# Reading a nanobody interface on maltose O-acetyltransferase

The nanobody covers a patch of strands and adjoining loops on maltose O-acetyltransferase from Paraglaciecola, where exposed backbone lies beside nonpolar side chains.

Target: MSGKAQHNFSDLDVPIKEQGGTFEKIIIGQNCWVGNGAMIMANIGSDCIVGAGSVVISDVPERSIVAGNPAKVIGTRK

Starting nanobody: QVQLVESGGGLVQAGGSLRLACIASGRTSSIDTMAWFRQAPGKEREFVAAIRWSSGSTYYGESVKGRFTISRDNAKNTVYLQMNRLKPEDTAVYFCAAIVYETDRLGTPYSYVFWGQGTQVTVSS

Here is the predicted structure of the unmutated complex.
């Protein structure tokens, strides 16, 4: 996924299970920048910046700047 | 919606090679990215490799770069992981994942991640 996320609509359906053959719905918060090639596999809070090529496998709090593989918080937005 | 079946795991000696496969079925036309993750006992799930379905672009975790190669066969809806120069540290359950990005009718983005059941890889020293 790449580009700017424009709206967040929270649909907090709990993942069925992390067993084989299951799925998860991942929410991307509003006003986020998602760098080219980033992989979003955990929830992203609003107002986040996700660095290019980042692999997001843990939930990201709002207003975070994350990057890396796995993605880690490297800063916050004001 | 999307089902994933991994195969190709097993026991292999250090220095050896193994090839994993993951066959996708169901609504496969919506898949954006196929990926491999692994999890060793008592450790967190670690990213291994990914491939963008449409472009063929590949991405690798640092611990496997240069040793593992991800590839795809779109006609068979299958992704492969060629694992070379295996080390005991590569021992883990390997999971296939499919990532689908969607937008709702208001334009809000979200993703679905579908997981397979996993295949065991054991590398003996």
């Amino acid at each position: 996924m790449s580009g700017k996320a424009q709206h967040n609509f929270s649909d907090l359906d709990v993942p069925i299970k992390e067993q084989g053959g299951t799925f998860e719905k991942i929410i991307i918060g509003q006003n986020c920048w998602v760098g080219n090639g980033a992989m979003i596999m955990a929830n992203i809070g609003s107002d986040c910046i996700v660095g290019a090529g980042s692999v997001v496998i843990s939930d990201v709090p709002e207003r975070s700047i994350v990057a890396g593989n796995p993605a880690k918080v490297i800063g916050t937005r004001k | 919606q999307v089902q994933l079946v991994e195969s190709g795991g097993g026991l292999v000696q250090a220095g050896g090679s193994l090839r994993l496969a993951c066959i996708a079925s169901g609504r496969t036309s919506s898949i954006d990215t196929m990926a491999w993750f692994r999890q060793a006992p008592g450790k967190e799930r670690e990213f291994v490799a990914a491939i963008r379905w449409s472009s063929g672009s590949t991405y690798y975790g640092e611990s496997v770069k240069g040793r593992f190669t991800i590839s795809r066969d779109n006609a068979k809806n299958t992704v492969y992981l060629q694992m070379n120069r295996l080390k005991p540290e590569d021992t883990a359950v390997y999971f296939c994942a499919a990532i689908v990005y969607e937008t709702d009718r208001l334009g809000t983005p979200y993703s679905y991640v579908f997981w397979g059941q996993g295949t065991q890889v054991t590398v003996s020293s």

Numbering is sequential along each chain, not by an antibody scheme. All structures and effects here are computed rather than measured. Each candidate carries substitutions in the nanobody and is compared with the baseline, the best design so far.

## E102S, T108S, S111Q

Problem: In CDR3, E102 has no steady contact, T108 touches target H7, N8 and F9, and S111 hydrogen-bonds to the target backbone at I26 and I40. What do these substitutions do?

Solution: The predicted loss is large, and no reliable pose emerges. Glutamine may crowd the backbone pairing at 111.

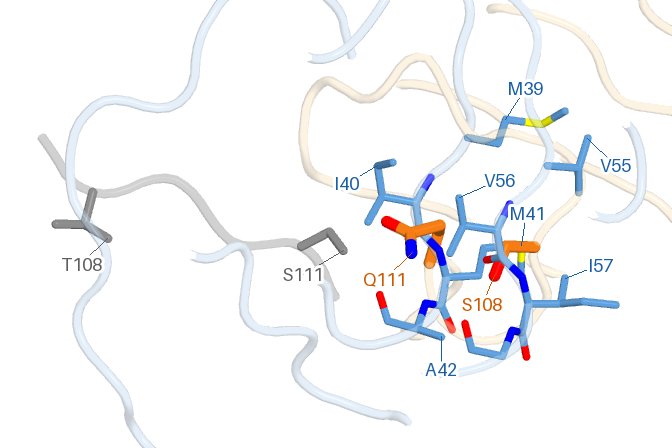
S111Q and T108S overlaid on the baseline pose near target M39, I40 and M41, with old side chains gray, new ones orange and target residues blue. In every panel, a dashed line is a polar contact in that particular model; the text counts only contacts that most of the models share.

## Y101F, P109A

Problem: Y101 touches target M1 and I40, hydrogen-bonding to the latter's backbone; P109 meets target M1, A5 and I28. What follows from trimming both?

Solution: The calculation strongly disfavors this, leaving placement uncertain. Losing the tyrosine hydroxyl or the proline's rigidity could be responsible.

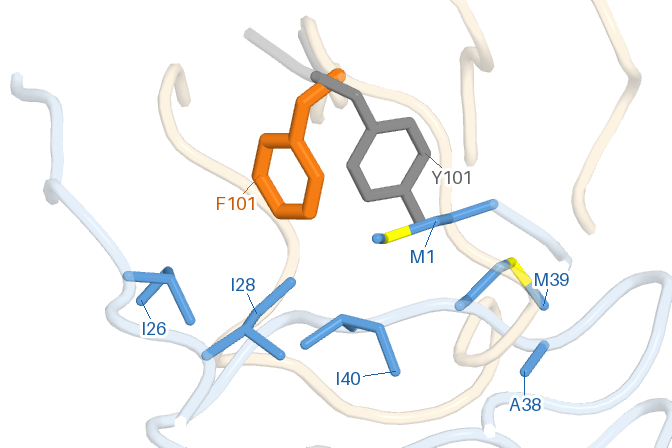
Y101F overlaid on the baseline pose near target I28 and I40.

## Y59E, S111G

Problem: Y59 in CDR2 rests on target M39, while S111 bonds to the target backbone. How does this pair fare?

Solution: A predicted gain makes it the baseline. E59 touches target M39 and V55 and hydrogen-bonds to N69. G111 keeps only the bond to target I26, and binder R45 forms a salt bridge with target E24. The added polar contacts may explain the gain.

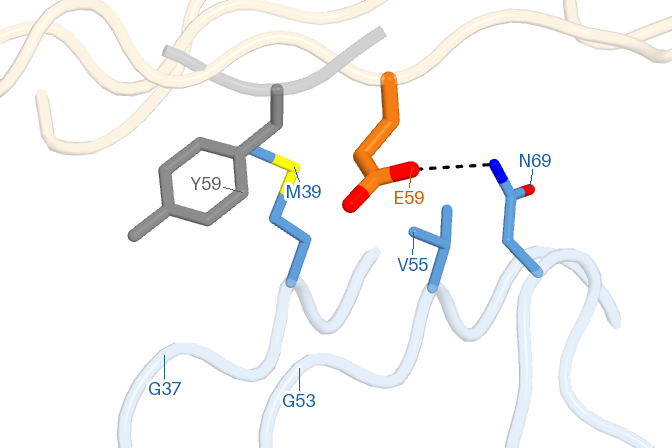
Y59E beside target M39, V55 and N69.

## Y101F, T108R, G111V

Problem: Y101 bonds to target I40, T108 grazes target I28, and G111 pairs with target I26. What is expected?

Solution: A large predicted loss, without a dependable pose. The hydroxyl is again missing, and branched valine may hinder backbone pairing.

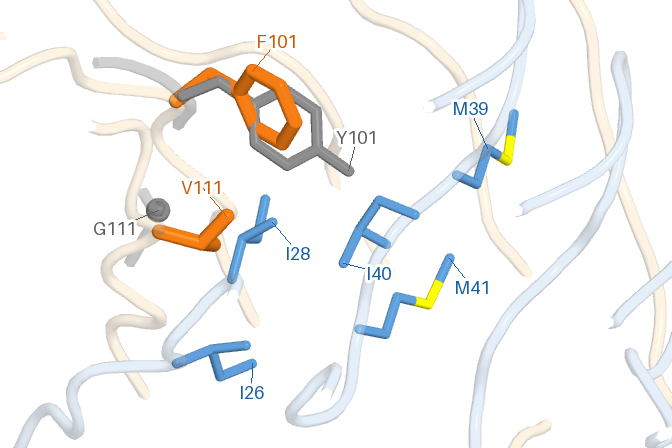
G111V and Y101F near target I26 and I40.

## Y101N, Y110F, F114H

Problem: Y101 holds target I40, Y110 touches target F9 and K25, and F114 lies against target F23. How do these replacements compare?

Solution: They are heavily disfavored, and the pose is unresolved. Asparagine may be too short to stand in for tyrosine.

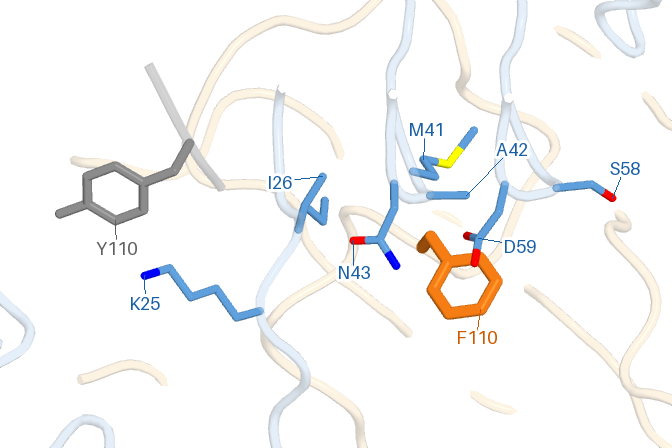
Y110F overlaid on the baseline pose near target K25 and I26.

## R52I, I99Y, P109W

Problem: R52 bonds to the target backbone at G37 and A38 and touches M39. I99 meets target M41, and P109 target I28. What happens?

Solution: The calculation favors this candidate, which becomes the baseline. In a shifted pose, I52 covers target G37 and M39, Y99 spans target I26 and M41, and W109 reaches target M1, A5 and I28, bonding to K4's backbone. Broader nonpolar packing plausibly outweighs the loss of binder R45's salt bridge.

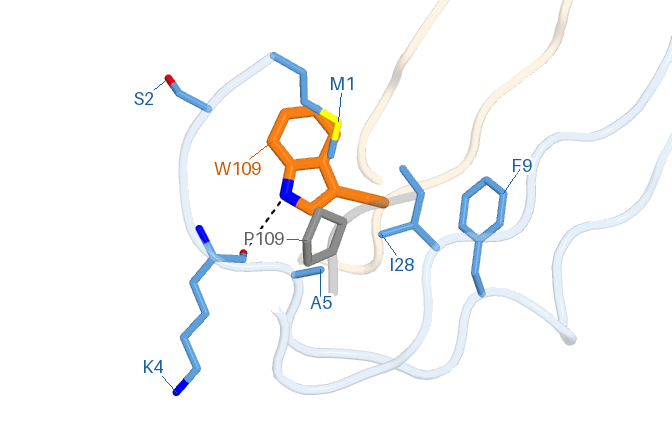
P109W beside target M1, K4, A5 and I28.

## E59H, W109F

Problem: E59 bonds to target N69, and W109 lies across the target's N-terminus and I28. What do new rings here bring?

Solution: They bring a large predicted loss. H59 still bonds to target N69, but F109 retains only target I28. The pose moves, and framework contacts with target M41, V55 and N69 disappear, which may be the greater cost.

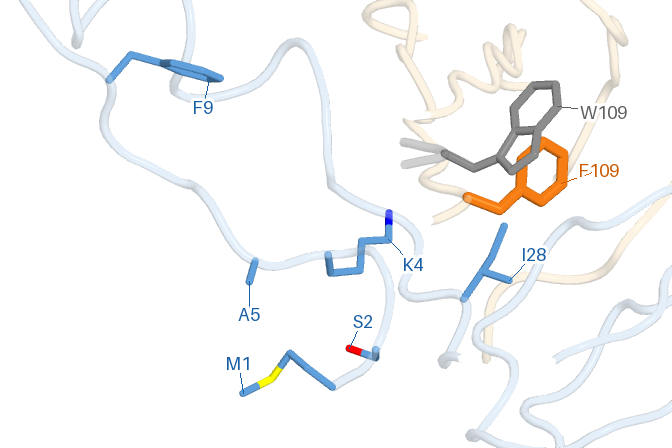
W109F beside target M1, A5 and I28.

## I52W, Y99L, Y112M

Problem: I52 covers target G37 and M39, Y99 target I26 and M41, and Y112 target L12, V14 and F23. Is moving the aromatic bulk favored?

Solution: It is disfavored. W52 adds a bond to target G37's backbone, but L99 trades target I26 for M39, and M112 keeps only target F23. Thinner CDR3 packing may be the reason.

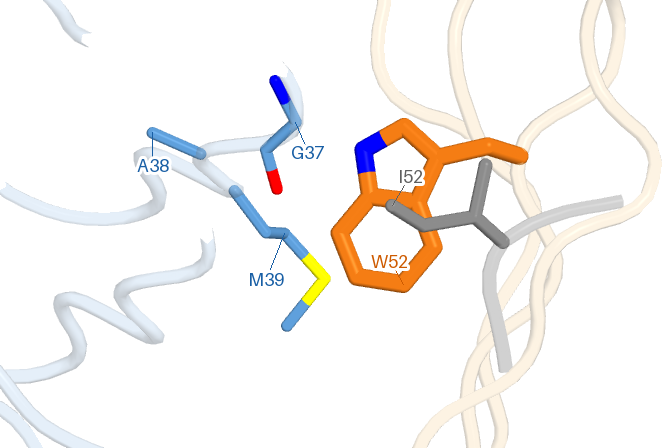
I52W beside target G37, A38 and M39.

## T58F, W109V, Y112W

Problem: T58 grazes target M39, W109 reaches the target's N-terminus and I28, and Y112 touches target L12, V14 and F23. What is the effect?

Solution: The result is a predicted gain and a new baseline. F58 remains peripheral, V109 touches only target I28, and W112 lies along target F23, E24 and K25. The broad indole may suit this strand, and the N-terminal contacts appear dispensable.

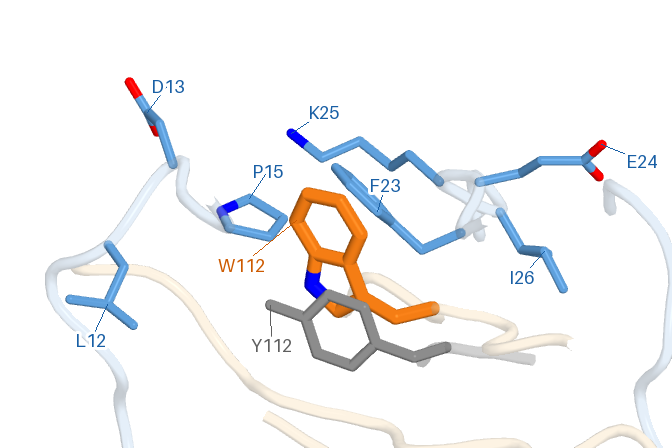
Y112W beside target F23, E24 and K25.

## I52G, G111R, V113S

Problem: I52 covers target G37 and M39, G111 pairs with target I26, and V113 pairs with target E24 while touching E24 and I26. How does this set fare?

Solution: The calculation strongly disfavors it. Both backbone pairings survive, but G52 and S113 give up packing and the pose shifts. R111 now contacts target I40, apparently displacing binder Y101.

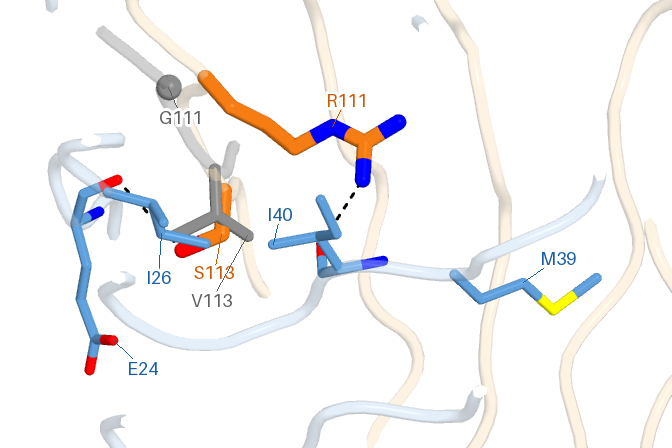
G111R and V113S near target E24, I26 and I40.

## T33S, Y101K, T108S

Problem: T33 brushes target M39, Y101 packs between target I28 and I40, and T108 bonds to target Q30. What follows?

Solution: A large loss is predicted, with no settled pose. Charged lysine is probably a poor match for two isoleucines.

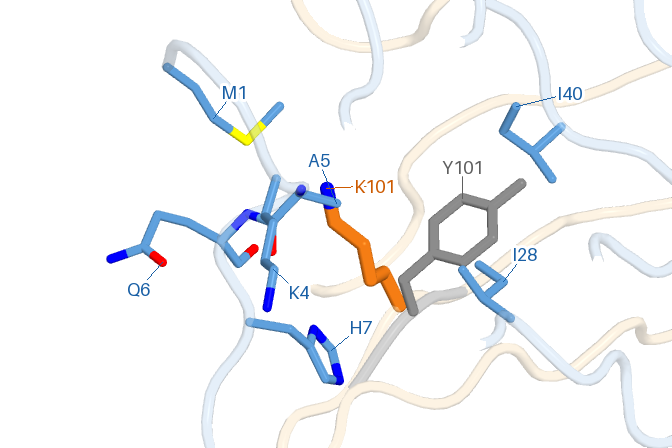
Y101K overlaid on the baseline pose near target I28 and I40.

## A50M, Y99K

Problem: A50 sits against target M39 and M41, and Y99 against target I26 and M41. What do long, flexible replacements do?

Solution: They are sharply disfavored and yield no trustworthy pose. Methionine may overfill the space, or lysine may bury a charge.

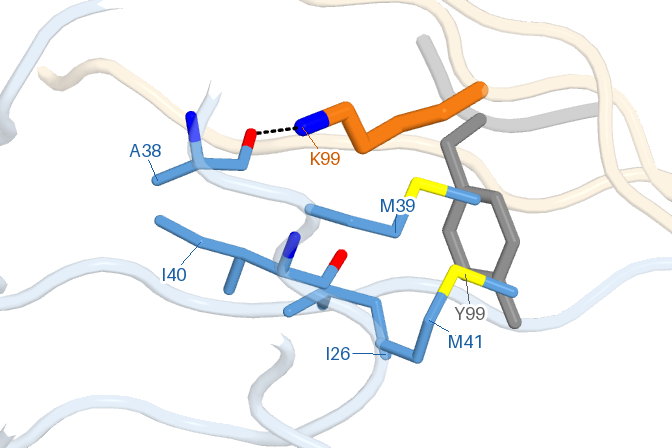
Y99K near target I26 and M41.

## Y99G, Y101G, G107D

Problem: Y99 and Y101 together cover target I26, I28, I40 and M41; G107 has no lasting contact. What is expected?

Solution: Placement becomes uncertain, with a large predicted loss. Removing both rings likely strips away packing and loosens CDR3.

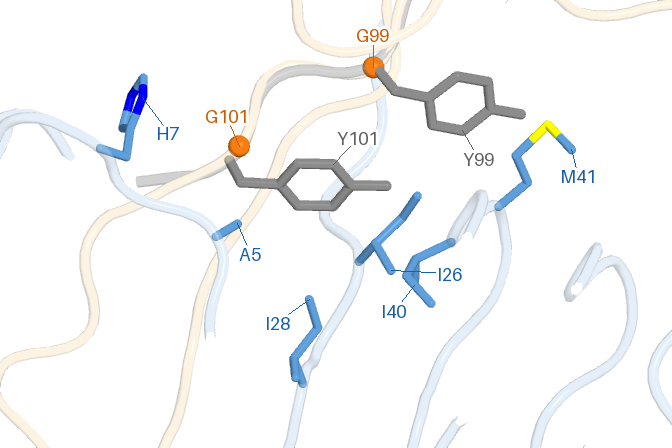
Y101G and Y99G overlaid on the baseline pose near target I26, I28, I40 and M41.

## A50V, S57I, E59H

Problem: A50 touches target M39 and M41, S57 skims target M39, and E59 bonds to target N69. How does CDR2 respond?

Solution: The predicted loss is large. V50 and I57 gain no partners, H59 lacks the bond to target N69, and the shifted pose takes binder I52 off target G37. Both candidates with H59 lose, suggesting glutamate fits better.

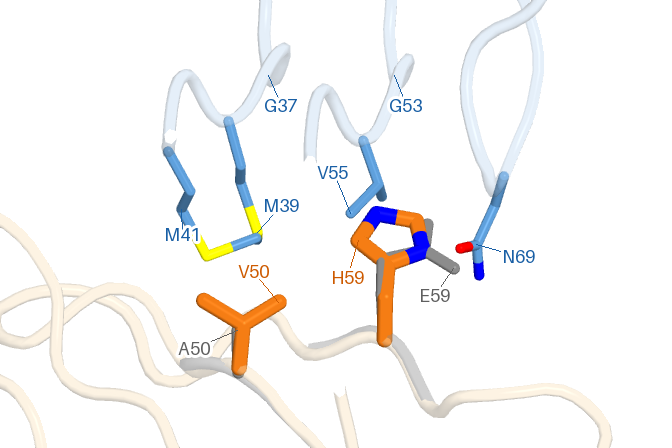
E59H and A50V near target M39, M41 and N69.

## I52F, F58H, G111L

Problem: I52 covers target G37 and M39, F58 grazes target M39, and G111 pairs with target I26. What changes?

Solution: This candidate is strongly disfavored and cannot be placed reliably. Bulk at 111 is again a suspect.

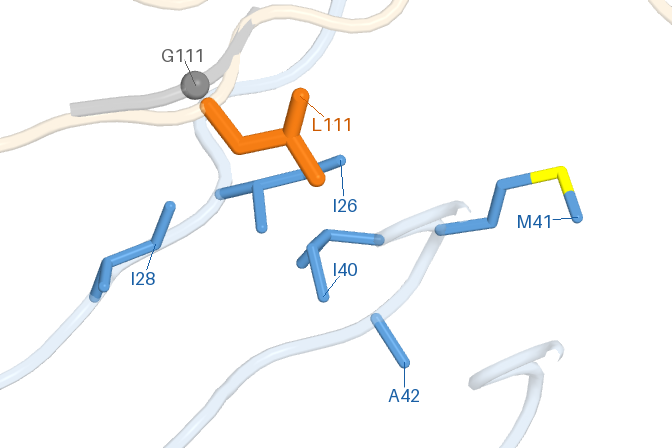
G111L overlaid on the baseline pose near target I26 and I40.

## A35L, E102D, G107T

Problem: A35 lightly touches target M41; E102 and G107 have no steady partners. What do these substitutions do?

Solution: They give a large predicted loss and no clear pose. Contacts do not explain this, though the nanobody's own packing or loop shape could suffer.

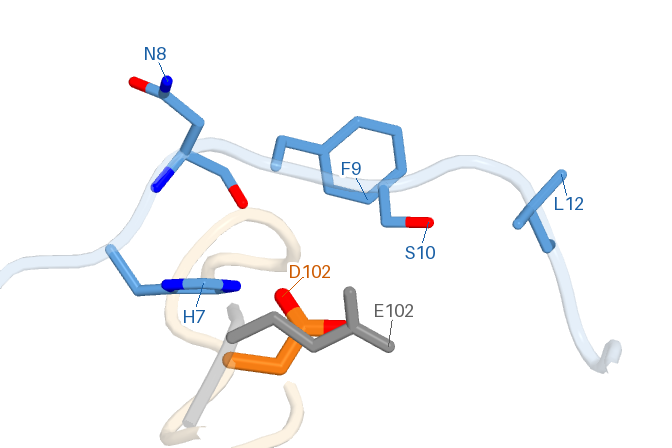
E102D overlaid on the baseline pose near target H7, N8 and F9.

## I52M, D104E, Y110N

Problem: I52 covers target G37 and M39, D104 has no stable contact, and Y110 rests on target K25. How does this compare?

Solution: The calculation disfavors it. The three positions keep the same contacts, and binder L106 adds a backbone bond to target Q30, so the cause is unclear.

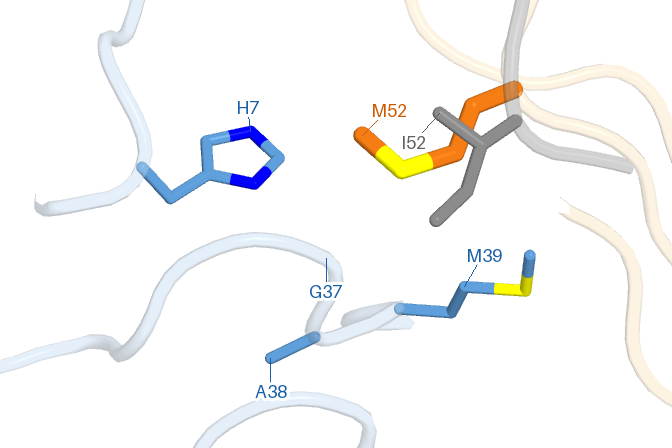
I52M beside target G37 and M39.

## What the predictions favor

The best design carries R52I, T58F, Y59E, I99Y, P109V, S111G and Y112W, giving a large predicted gain over the start and a confidently modelled interface.

Final nanobody: QVQLVESGGGLVQAGGSLRLACIASGRTSSIDTMAWFRQAPGKEREFVAAIIWSSGSFEYGESVKGRFTISRDNAKNTVYLQMNRLKPEDTAVYFCAAYVYETDRLGTVYGWVFWGQGTQVTVSS

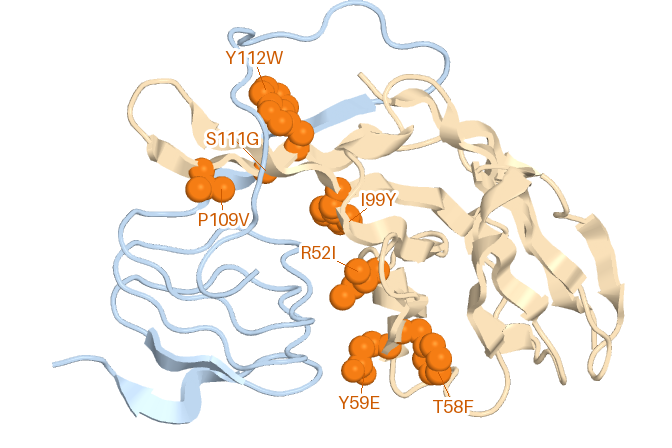
The final complex, with the target pale blue, the binder pale orange and substituted side chains as orange spheres.

Because substitutions come in groups, individual preferences are inferences. The predictions favor pairing the backbone of binder G111, V113 and W115 with target I26, E24 and T22, with aromatic W112 and F114 over target F23. Binder Y99 and Y101 supply rings for target I26, I28, I40 and M41, and a modest nonpolar residue at 109 suffices for I28.

Around target M39 and M41, they favor a small side chain at binder 50, isoleucine at 52, and the framework rings F37 and F47. Binder E59 and T108 provide hydrogen bonds to target N69 and Q30.

The changes to avoid are those that recur in predicted losses: replacing Y101, enlarging 50 or 111, putting histidine at 59, and giving up the ring at 99.